# Changing an antibody Fv against an HTH hxlR-type protein

The binder covers a surface rich in arginine and lysine, spread over helices, strands and loops of an HTH hxlR-type domain-containing protein from Candidatus Verstraetearchaeota archaeon. All complexes here are computed models, so the binding outcomes are predictions rather than measurements.

Target sequence: MKVSKLVNNATIDILLFISEHGPVRHREISKLVKSRGTLSVVLRELLEDELIARYVDVRGSPVKTYYVVTEKGKHVAKKFVELKELLSS

Starting antibody Fv: VH: QVQLVQSGAEVKKPGASVKVSCKASGYTFTDYIIQWVRQAPGQGLEWMGEIDPYDGSTEYTENFKDRVTMTRDTSTSTVYMELSSLRSEDTAVYYCARGPDEPDYPDLTQVWGQGTLVTVSS VL: DIQMTQSPSSLSASVGDRVTITCGASENINDMLNWYQQKPGKAPKLLIYGANNLLDGVPSRFSGSGSGTDFTLTISSLQPEDFATYYCQNTYSRPFTFGQGTKVEIK

Co-folded model of the target and the binder:
């Protein structure tokens, strides 16, 4: 993922949410954005860059999809928090 | 067996409110979003909104948001849809249905309530 | 809000006919579209999700195609039990709007 894609509002917001609240279900993340299509693109890109990981709990009904931040994702999330703090200080 | 059982038909006057219940059974109530869809006589389907029974959060279609309230009672596994300031054009069958959609694992057992006819007449 | 427009509003057909129903979205919804069948006095029944994925138990004569803004439901050989009203639904973004419906009637 190019840095320019990562810094769009939805991508950063979703990464930070997963980092703070993980493991989280897809439907919890879906409340952050109106468009499920935008969410799908963002999650796919975060997965492809290995900033988040996905696992599926198939033991029950419904099947539950969970997202967690990876070690790489934690480091990226920390840099954005540091930037946010710099901008507000 | 997964079921959504709705409350019975209602006849209301203009300006009144109606509260339709939808009782879930056969599954873990808080695992699924419940959507509400209505259908006026001879007309198509209209999506009204949804409620997440886990935390009670809601989303409403814009033209309903000032008149609709969706709630849930986790102790009875029941969701409620209340529509206020009723008009004759609110005459419709009101359905509850299980969602949400997992994008990669959609709920293939989509379940609908039997529908509740609400008639608004003077 | 995304507007869903079905065509035709109604059609008459004979058993064995090939039936095609179209659904247009006012903006791109990728493949996030469902098709439903509804018979009088009954709740809608999901046939197809994600534009082209047939639910288990739905006859193989039903198929869906399309992406973006233009979608099609096809019944390859109409059967007596297929006379019903069909709806498309946007599942891309809230509100999850429906098309106005297409009534398939006996000729």
């Amino acid at each position: 993922m190019k840095v320019s894609k990562l810094v769009n509002n939805a991508t950063i917001d979703i990464l930070l949410f997963i980092s703070e609240h993980g493991p989280v279900r897809h439907r919890e993340i879906s409340k952050l954005v109106k468009s499920r299509g935008t969410l799908s693109v963002v999650l796919r890109e975060l997965l492809e860059d290995e900033l988040i990981a996905r696992y599926v709990d198939v033991r029950g009904s419904p099947v539950k999809t969970y997202y967690v931040v990876t070690e790489k994702g934690k480091h990226v999330a920390k840099k954005f928090v540091e930037l946010k703090e710099l901008l507000s200080s | 067996q997964v079921q959504l059982v709705q409350s019975g038909a209602e006849v209301k006057k203009p300006g009144a409110s109606v509260k339709v219940s939808c009782k879930a059974s056969g599954y873990t109530f808080t695992d699924y979003i419940i959507q509400w869809v209505r259908q006026a006589p001879g007309q198509g389907l209209e999506w009204m909104g949804e409620i997440d029974p886990y935390d009670g959060s809601t989303e409403y279609t814009e033209n309903f948001k000032d008149r609709v309230t969706m709630t849930r009672d986790t102790s009875t596994s029941t969701v409620y849809m209340e529509l206020s300031s009723l008009r004759s054009e609110d005459t419709a069958v009101y359905y509850c249905a299980r969602g949400p959609d997992e994008p990669d694992y959609p709920d293939l057992t989509q379940v609908w309530g039997q529908g509740t006819l609400v008639t608004v007449s003077s | 809000d995304i507007q869903m427009t079905q065509s035709p509003s109604s059609l008459s057909a004979s058993v064995g006919d090939r039936v095609t129903i179209t659904c247009g979205a006012s903006e791109n919804i990728n493949d996030m579209l469902n098709w439903y069948q509804q018979k009088p006095g009954k709740a809608p029944k999901l046939l197809i999700y994600g534009a082209n994925n047939l639910l288990d138990g739905v006859p193989s004569r039903f198929s869906g195609s399309g992406s973006g803004t233009d979608f099609t439901l096809t019944i390859s050989s109409l059967q007596p039990e297929d006379f019903a009203t069909y709806y498309c639904q946007n599942t891309y973004s809230r509100p999850f709007t429906f098309g106005q419906g297409t009534k398939v009637e006996i000729k």

Binder residues are marked VH or VL and numbered sequentially along each chain. At the start, acidic VH residues form salt bridges with target R25, R27, K31, R54 and K64. VH tyrosines lie against the target loop from S61 to V63, while VL meets the target stretch from K34 to G37.

## Step 1: VH Y105R

Q: Would the VH Y105R variant hurt the binder's grip on the target?

A: Yes, it is predicted to weaken binding. The tyrosine, in CDR-H3, rests against target V56 and V63, whereas the arginine variant cannot be placed reliably on the target. A flexible, charged side chain may be a poor substitute for the ring in this loop. The tyrosine stays.

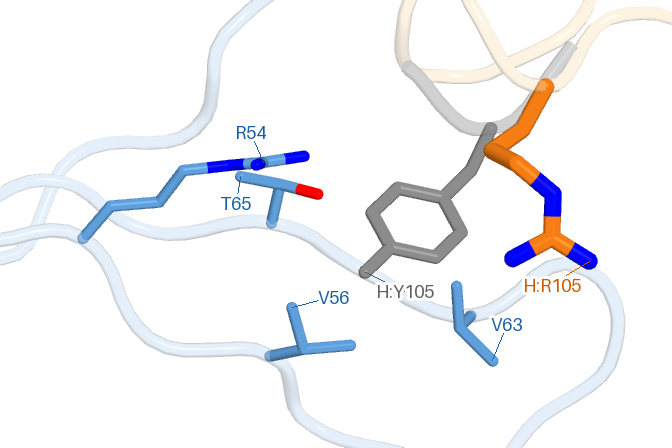
VH Y105R near target R54, V56, V63 and T65, with the old side chain gray, the new one orange and target residues blue. Here and below, any dashes link polar atoms that lie close in one sampled model; the description keeps to bonds found in a majority of the models.

## Step 2: VH P103N

Q: With VH P103N, would the binder hold the target more firmly?

A: No, the predicted hold is about as firm as before. The CDR-H3 proline only grazes target H26 and R36. Asparagine hydrogen-bonds to target T65 and the backbone of V63 and T65, but VH E102 loses its own bond to T65, and VH D104 its salt bridge with target R54. Gains and losses appear to cancel, and the change is dropped.

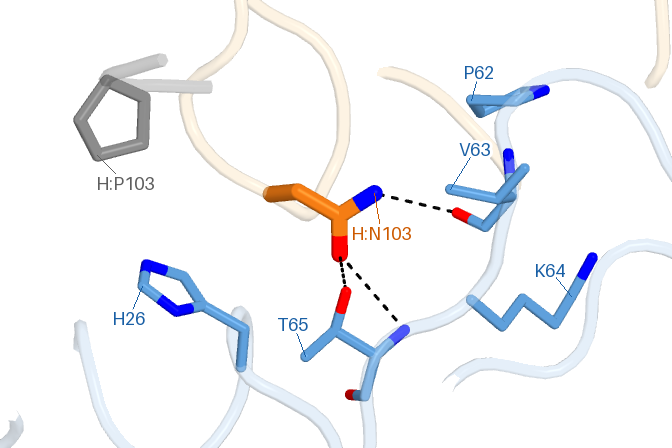
VH P103N near target H26, V63 and T65, with the old binder laid onto the new pose.

## Step 3: VH D31E

Q: If we swap in VH D31E, does the binder hold on any differently?

A: Not really; modelled binding is much the same. Either acid at this CDR-H1 position pairs with target K64, touches P62 and makes a backbone hydrogen bond with R27. The longer glutamate also reaches target R25, but that salt bridge brings no clear benefit. Aspartate remains.

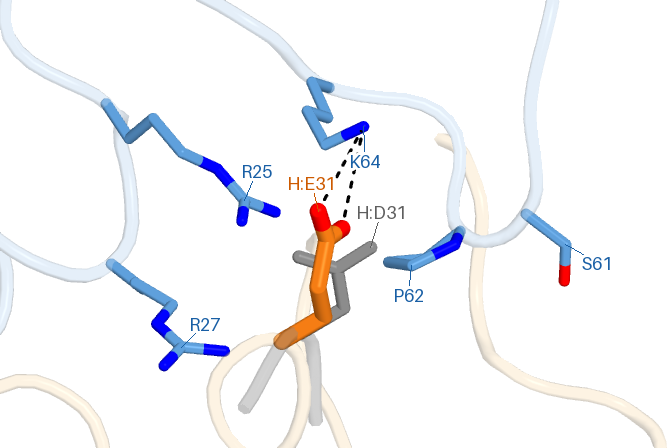
VH D31E beside target R25, R27, P62 and K64.

## Step 4: VH Y54E

Q: Could VH Y54E give the binder a tighter hold?

A: Yes, a tighter hold is predicted. Old and new side chains alike, in CDR-H2, only brush target R27. Elsewhere, VH D52 settles against R27, while VH E102 loses its salt bridge with target R25. These contacts do not clearly explain the gain, though added negative charge may suit so basic a surface. The variant becomes the parent sequence, on which changes now build.

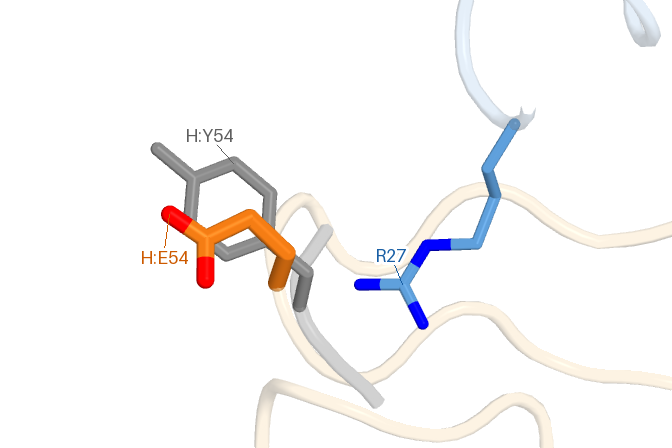
VH Y54E next to target R27.

## Step 5: VH Y105D

Q: After VH Y105D, how well does this binder bind?

A: Probably less well than the parent sequence, by prediction. The tyrosine's packing against target V56 and V63 gives way to faint contact with P62 and V63, and VH D52 no longer packs against target R27. Since arginine also fares poorly, losing the ring seems to matter more than the sign of the charge. The change is discarded.

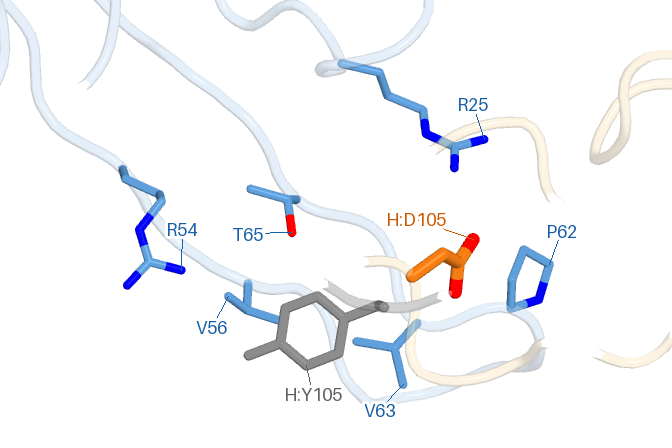
VH Y105D with target V56, P62 and V63.

## Step 6: VH P100S

Q: Would VH P100S hurt the binder's grip?

A: No, binding is expected to hold steady. The CDR-H3 proline skims target R36, and serine skims P62 instead. Neighbouring VH D101 trades its backbone hydrogen bond with target R36 for a salt bridge and gains bonds to H26 and S30, while VH E102 loses its packing against target H26. The rearrangement yields no net advantage and is not kept.

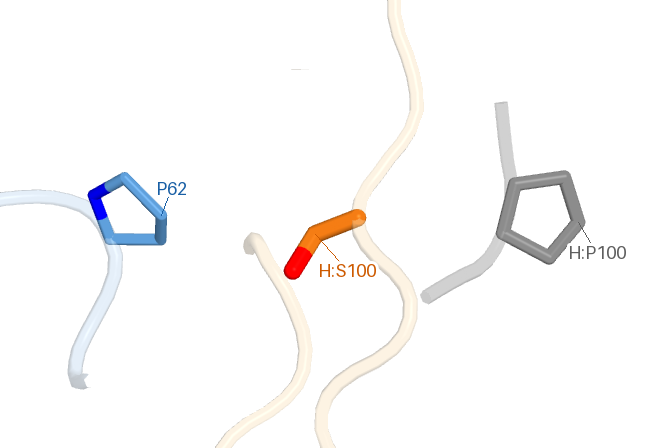
VH P100S near target P62, with the old binder superimposed on the new pose.

## Step 7: VH Y105G

Q: With VH Y105G in place, would the binder hold on more firmly?

A: No, far less firmly in the prediction. Glycine removes the side chain that lies against target V56 and V63, and no dependable bound arrangement emerges. It also frees the backbone, so CDR-H3 may lose shape as well as bulk. The parent sequence stands.

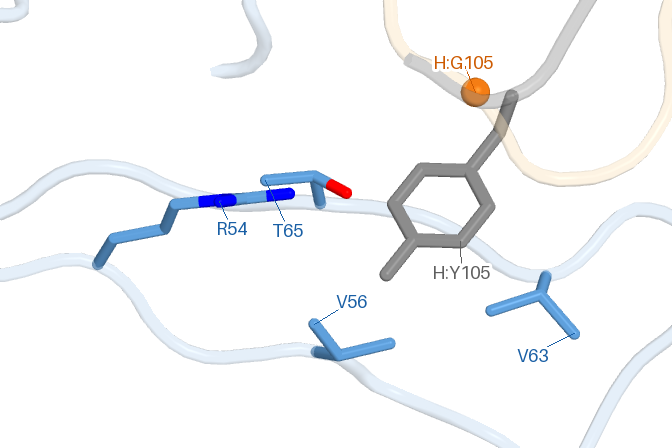
VH Y105G near target R54, V56, V63 and T65.

## Step 8: VH D31N and VH D101Y

Q: If we swap in VH D31N and VH D101Y together, does the hold differ?

A: Yes, the predicted hold is much weaker, and the binder's placement becomes uncertain. In the parent sequence, VH D31 pairs with target K64, while VH D101 in CDR-H3 lies against target R27 and makes a backbone hydrogen bond with R36. Lost negative charge or the tyrosine's bulk could be responsible, but neither change can be singled out. Both are dropped.

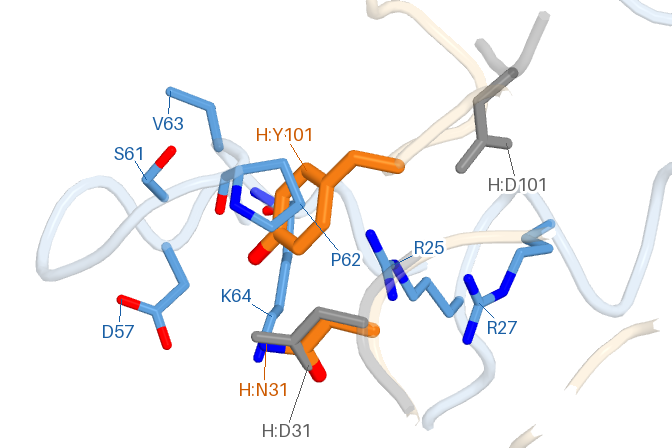
VH D31N and VH D101Y near target R25, R27, P62 and K64, with the variant laid onto the earlier design's pose.

## Step 9: VH Y32N

Q: Could VH Y32N tighten the hold on the target?

A: No, the computed hold is looser. This CDR-H1 tyrosine hydrogen-bonds to target S61 and lies across S61 and P62. Asparagine, probably too short to do the same, makes only glancing contact with target R27 and P62. New salt bridges from CDR-H3 do not make up the difference, so tyrosine is retained.

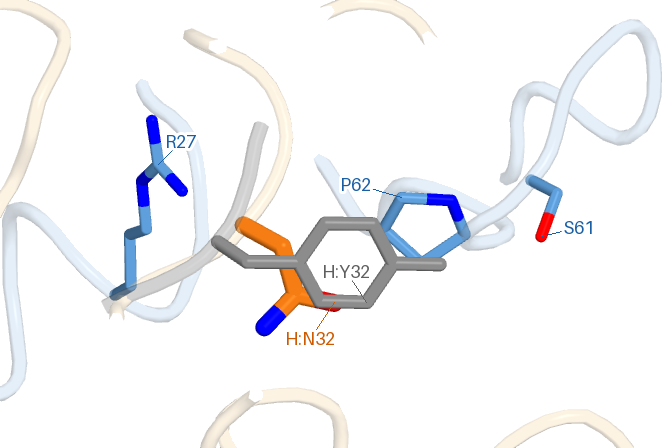
VH Y32N beside target R27, S61 and P62.

## Step 10: VH D31P and VH I33F

Q: After VH D31P and VH I33F, how well does the binder bind?

A: Far less well, according to the prediction, which finds no trustworthy pose. Proline removes the acid that pairs with target K64 and may distort CDR-H1. Phenylalanine could crowd the spot where isoleucine meets target R27. Their effects cannot be separated, and neither goes forward.

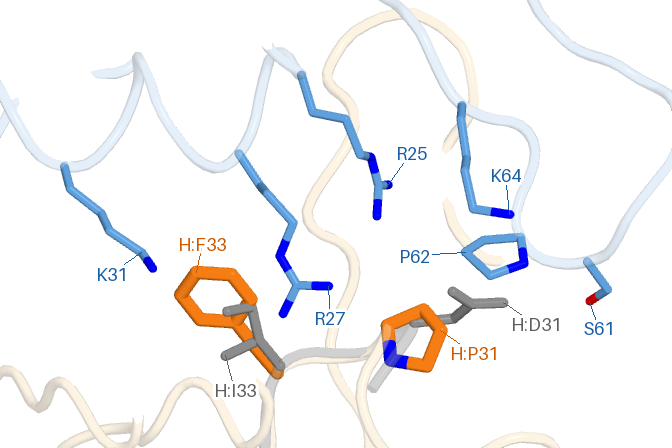
VH D31P and VH I33F with target R27, K31, P62 and K64.

## Step 11: VH S57Y

Q: Would the VH S57Y variant weaken the grip?

A: No, predicted binding stays level. The CDR-H2 serine both touches and hydrogen-bonds to target K31. Tyrosine keeps the packing but loses the bond, which suggests that this bond is dispensable. With no gain, the parent sequence keeps serine.

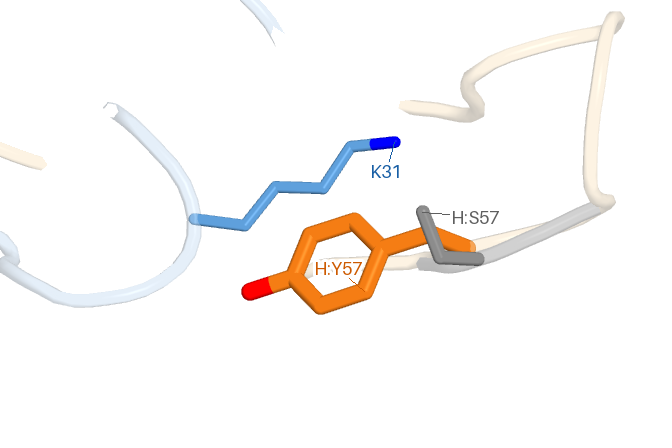
VH S57Y next to target K31.

## Step 12: VH P103F

Q: Given VH P103F, would the binder hold the target more firmly?

A: No, it is expected to hold less firmly. Proline sits at the fringe of target H26, R36 and S40, whereas phenylalanine presses against H26. However, VH Y32 loses packing with target S61, VH D52 loses packing with target R27, and VH D101 loses its backbone bond with target R36. Asparagine is tolerated here, so the ring's size may be the trouble. Proline stays.

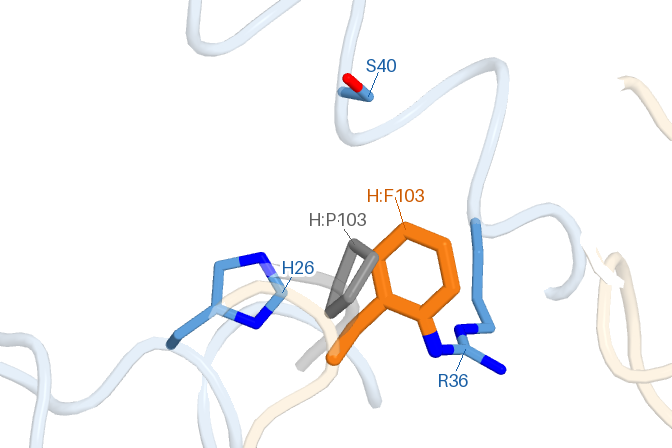
VH P103F near target H26, R36 and S40.

## Step 13: VH E59R and VL Y92W

Q: If we swap in VH E59R and VL Y92W, does the binder hold on any differently?

A: Yes, it is predicted to hold on better. In CDR-H2, glutamate hardly reaches target K34, while arginine hydrogen-bonds to target S30 and the backbone of S30 and V33. Its long side chain is well suited to donating bonds to backbone carbonyls.

In CDR-L3, tryptophan preserves the tyrosine's contacts with target S35, R36 and G37 and adds backbone hydrogen bonds with S35 and G37. VH E102 also regains its salt bridge with target R25. Either change or both may account for the gain, and both enter the parent sequence.

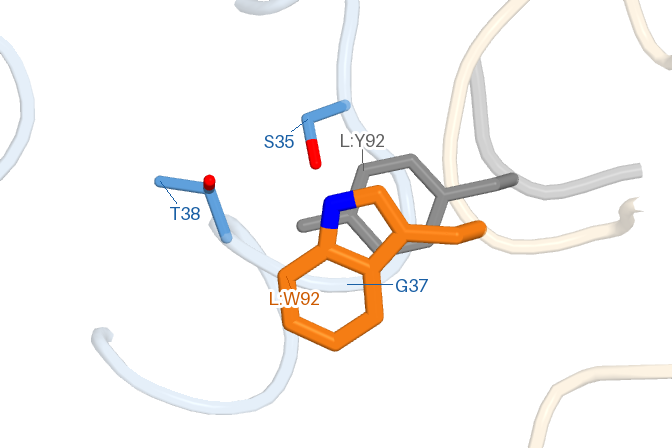
VL Y92W beside target S35, G37 and T38.

## Step 14: VH G99Y

Q: Could VH G99Y give a tighter hold on the target?

A: Yes, the modelled hold tightens. The glycine at the base of CDR-H3 has no lasting target contact, and tyrosine only grazes target R36. Elsewhere, VL T91 gains a hydrogen bond to R36 and VH E102 packs against target P62. Some contacts vanish, including a salt bridge that VH E54 makes with target R27 in the parent sequence. The benefit may be indirect, with the ring bracing the loop. The change is kept.

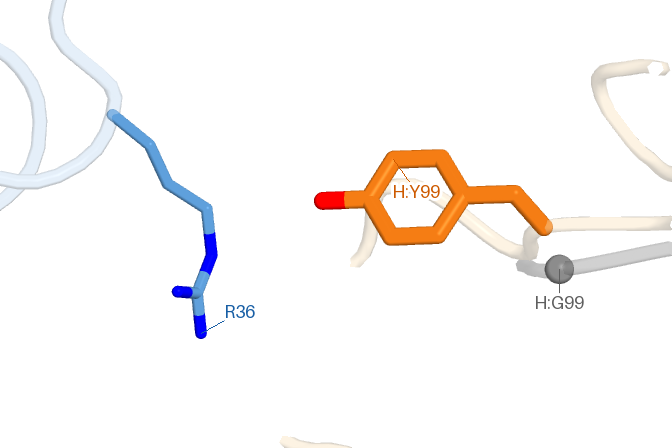
VH G99Y near target R36.

## Step 15: VH P100S

Q: After VH P100S, now beside VH Y99, how well does the binder bind?

A: Probably about as well as before, the prediction says. Proline and serine both rest against target P62, although VH E102 loses its packing there. As in step 6, the position accepts either residue, and the parent sequence is unchanged.

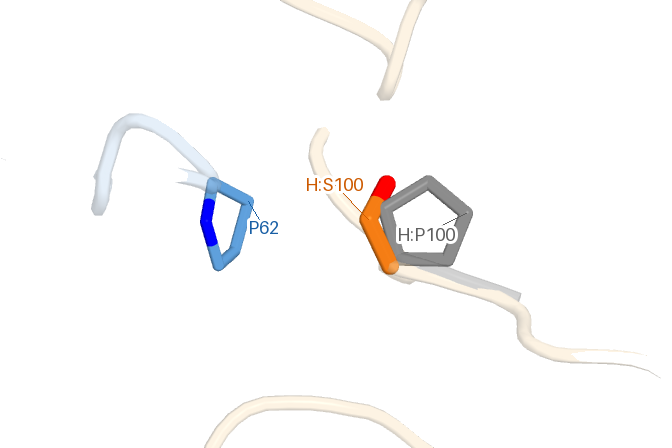
VH P100S beside target P62.

## Step 16: VH Y105D

Q: Would VH Y105D hurt the grip of the current parent sequence?

A: Yes, predicted binding weakens greatly. Neither tyrosine nor aspartate makes a consistent target contact here, so direct packing cannot explain it. The binder shifts: VH Y32 lets go of target S61, and VH R59 loses a hydrogen bond to target S30. A role for the ring in shaping CDR-H3 would fit every replacement tried at this position. The change is rejected.

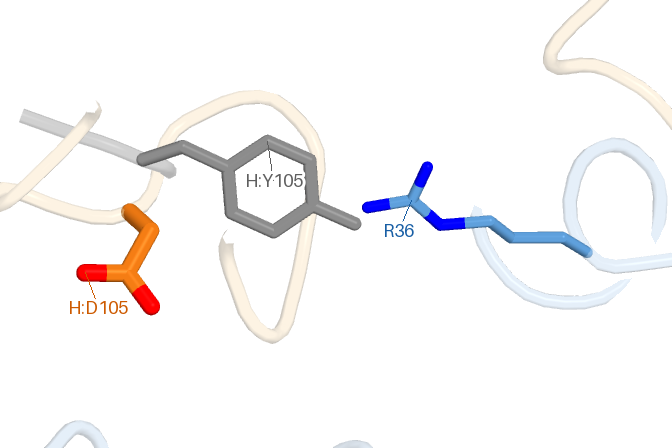
VH Y105D with target R36.

## The resulting design

The best design carries VH Y54E, VH E59R, VH G99Y and VL Y92W. It is predicted to bind far better than the starting Fv, and its interface is modelled with confidence.

Final sequence: VH: QVQLVQSGAEVKKPGASVKVSCKASGYTFTDYIIQWVRQAPGQGLEWMGEIDPEDGSTRYTENFKDRVTMTRDTSTSTVYMELSSLRSEDTAVYYCARYPDEPDYPDLTQVWGQGTLVTVSS VL: DIQMTQSPSSLSASVGDRVTITCGASENINDMLNWYQQKPGKAPKLLIYGANNLLDGVPSRFSGSGSGTDFTLTISSLQPEDFATYYCQNTWSRPFTFGQGTKVEIK

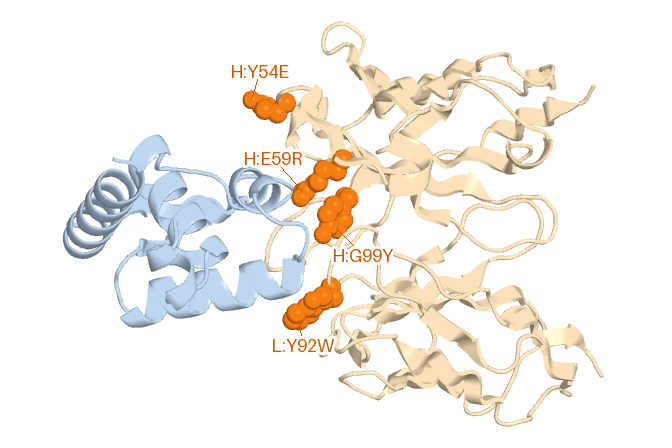
The whole final complex, with the target pale blue, the binder pale orange and side chains that differ from the start as orange spheres.

## What this target wants from a binder

The predictions favor acids facing the target's basic side chains. VH D31 pairs with target K64, VH D52 with R27 and K31, VH D55 with K31, VH E102 with R25, and VH D104 with R54. Glutamate serves as well as aspartate at VH 31, and better than tyrosine at VH 54.

They also favor hydrogen bonds to the target's backbone. VH R59 reaches target S30 and V33, while VL residues 91 to 94, including W92, run along target K34 to G37. The arginine and tryptophan are supported only as a pair.

Tyrosine is preferred at VH 32, where it covers target S61 and P62, and at VH 99 and VH 105, where it may support the loop despite little direct contact in the final model.

The changes to avoid are small or charged replacements for VH Y105, asparagine in place of VH Y32, a bulky ring at VH 103, and the combinations VH D31N with D101Y and VH D31P with I33F. Extra local contacts, as with VH P103N or VH D31E, do not by themselves improve predicted binding, so each change is best judged across the whole interface.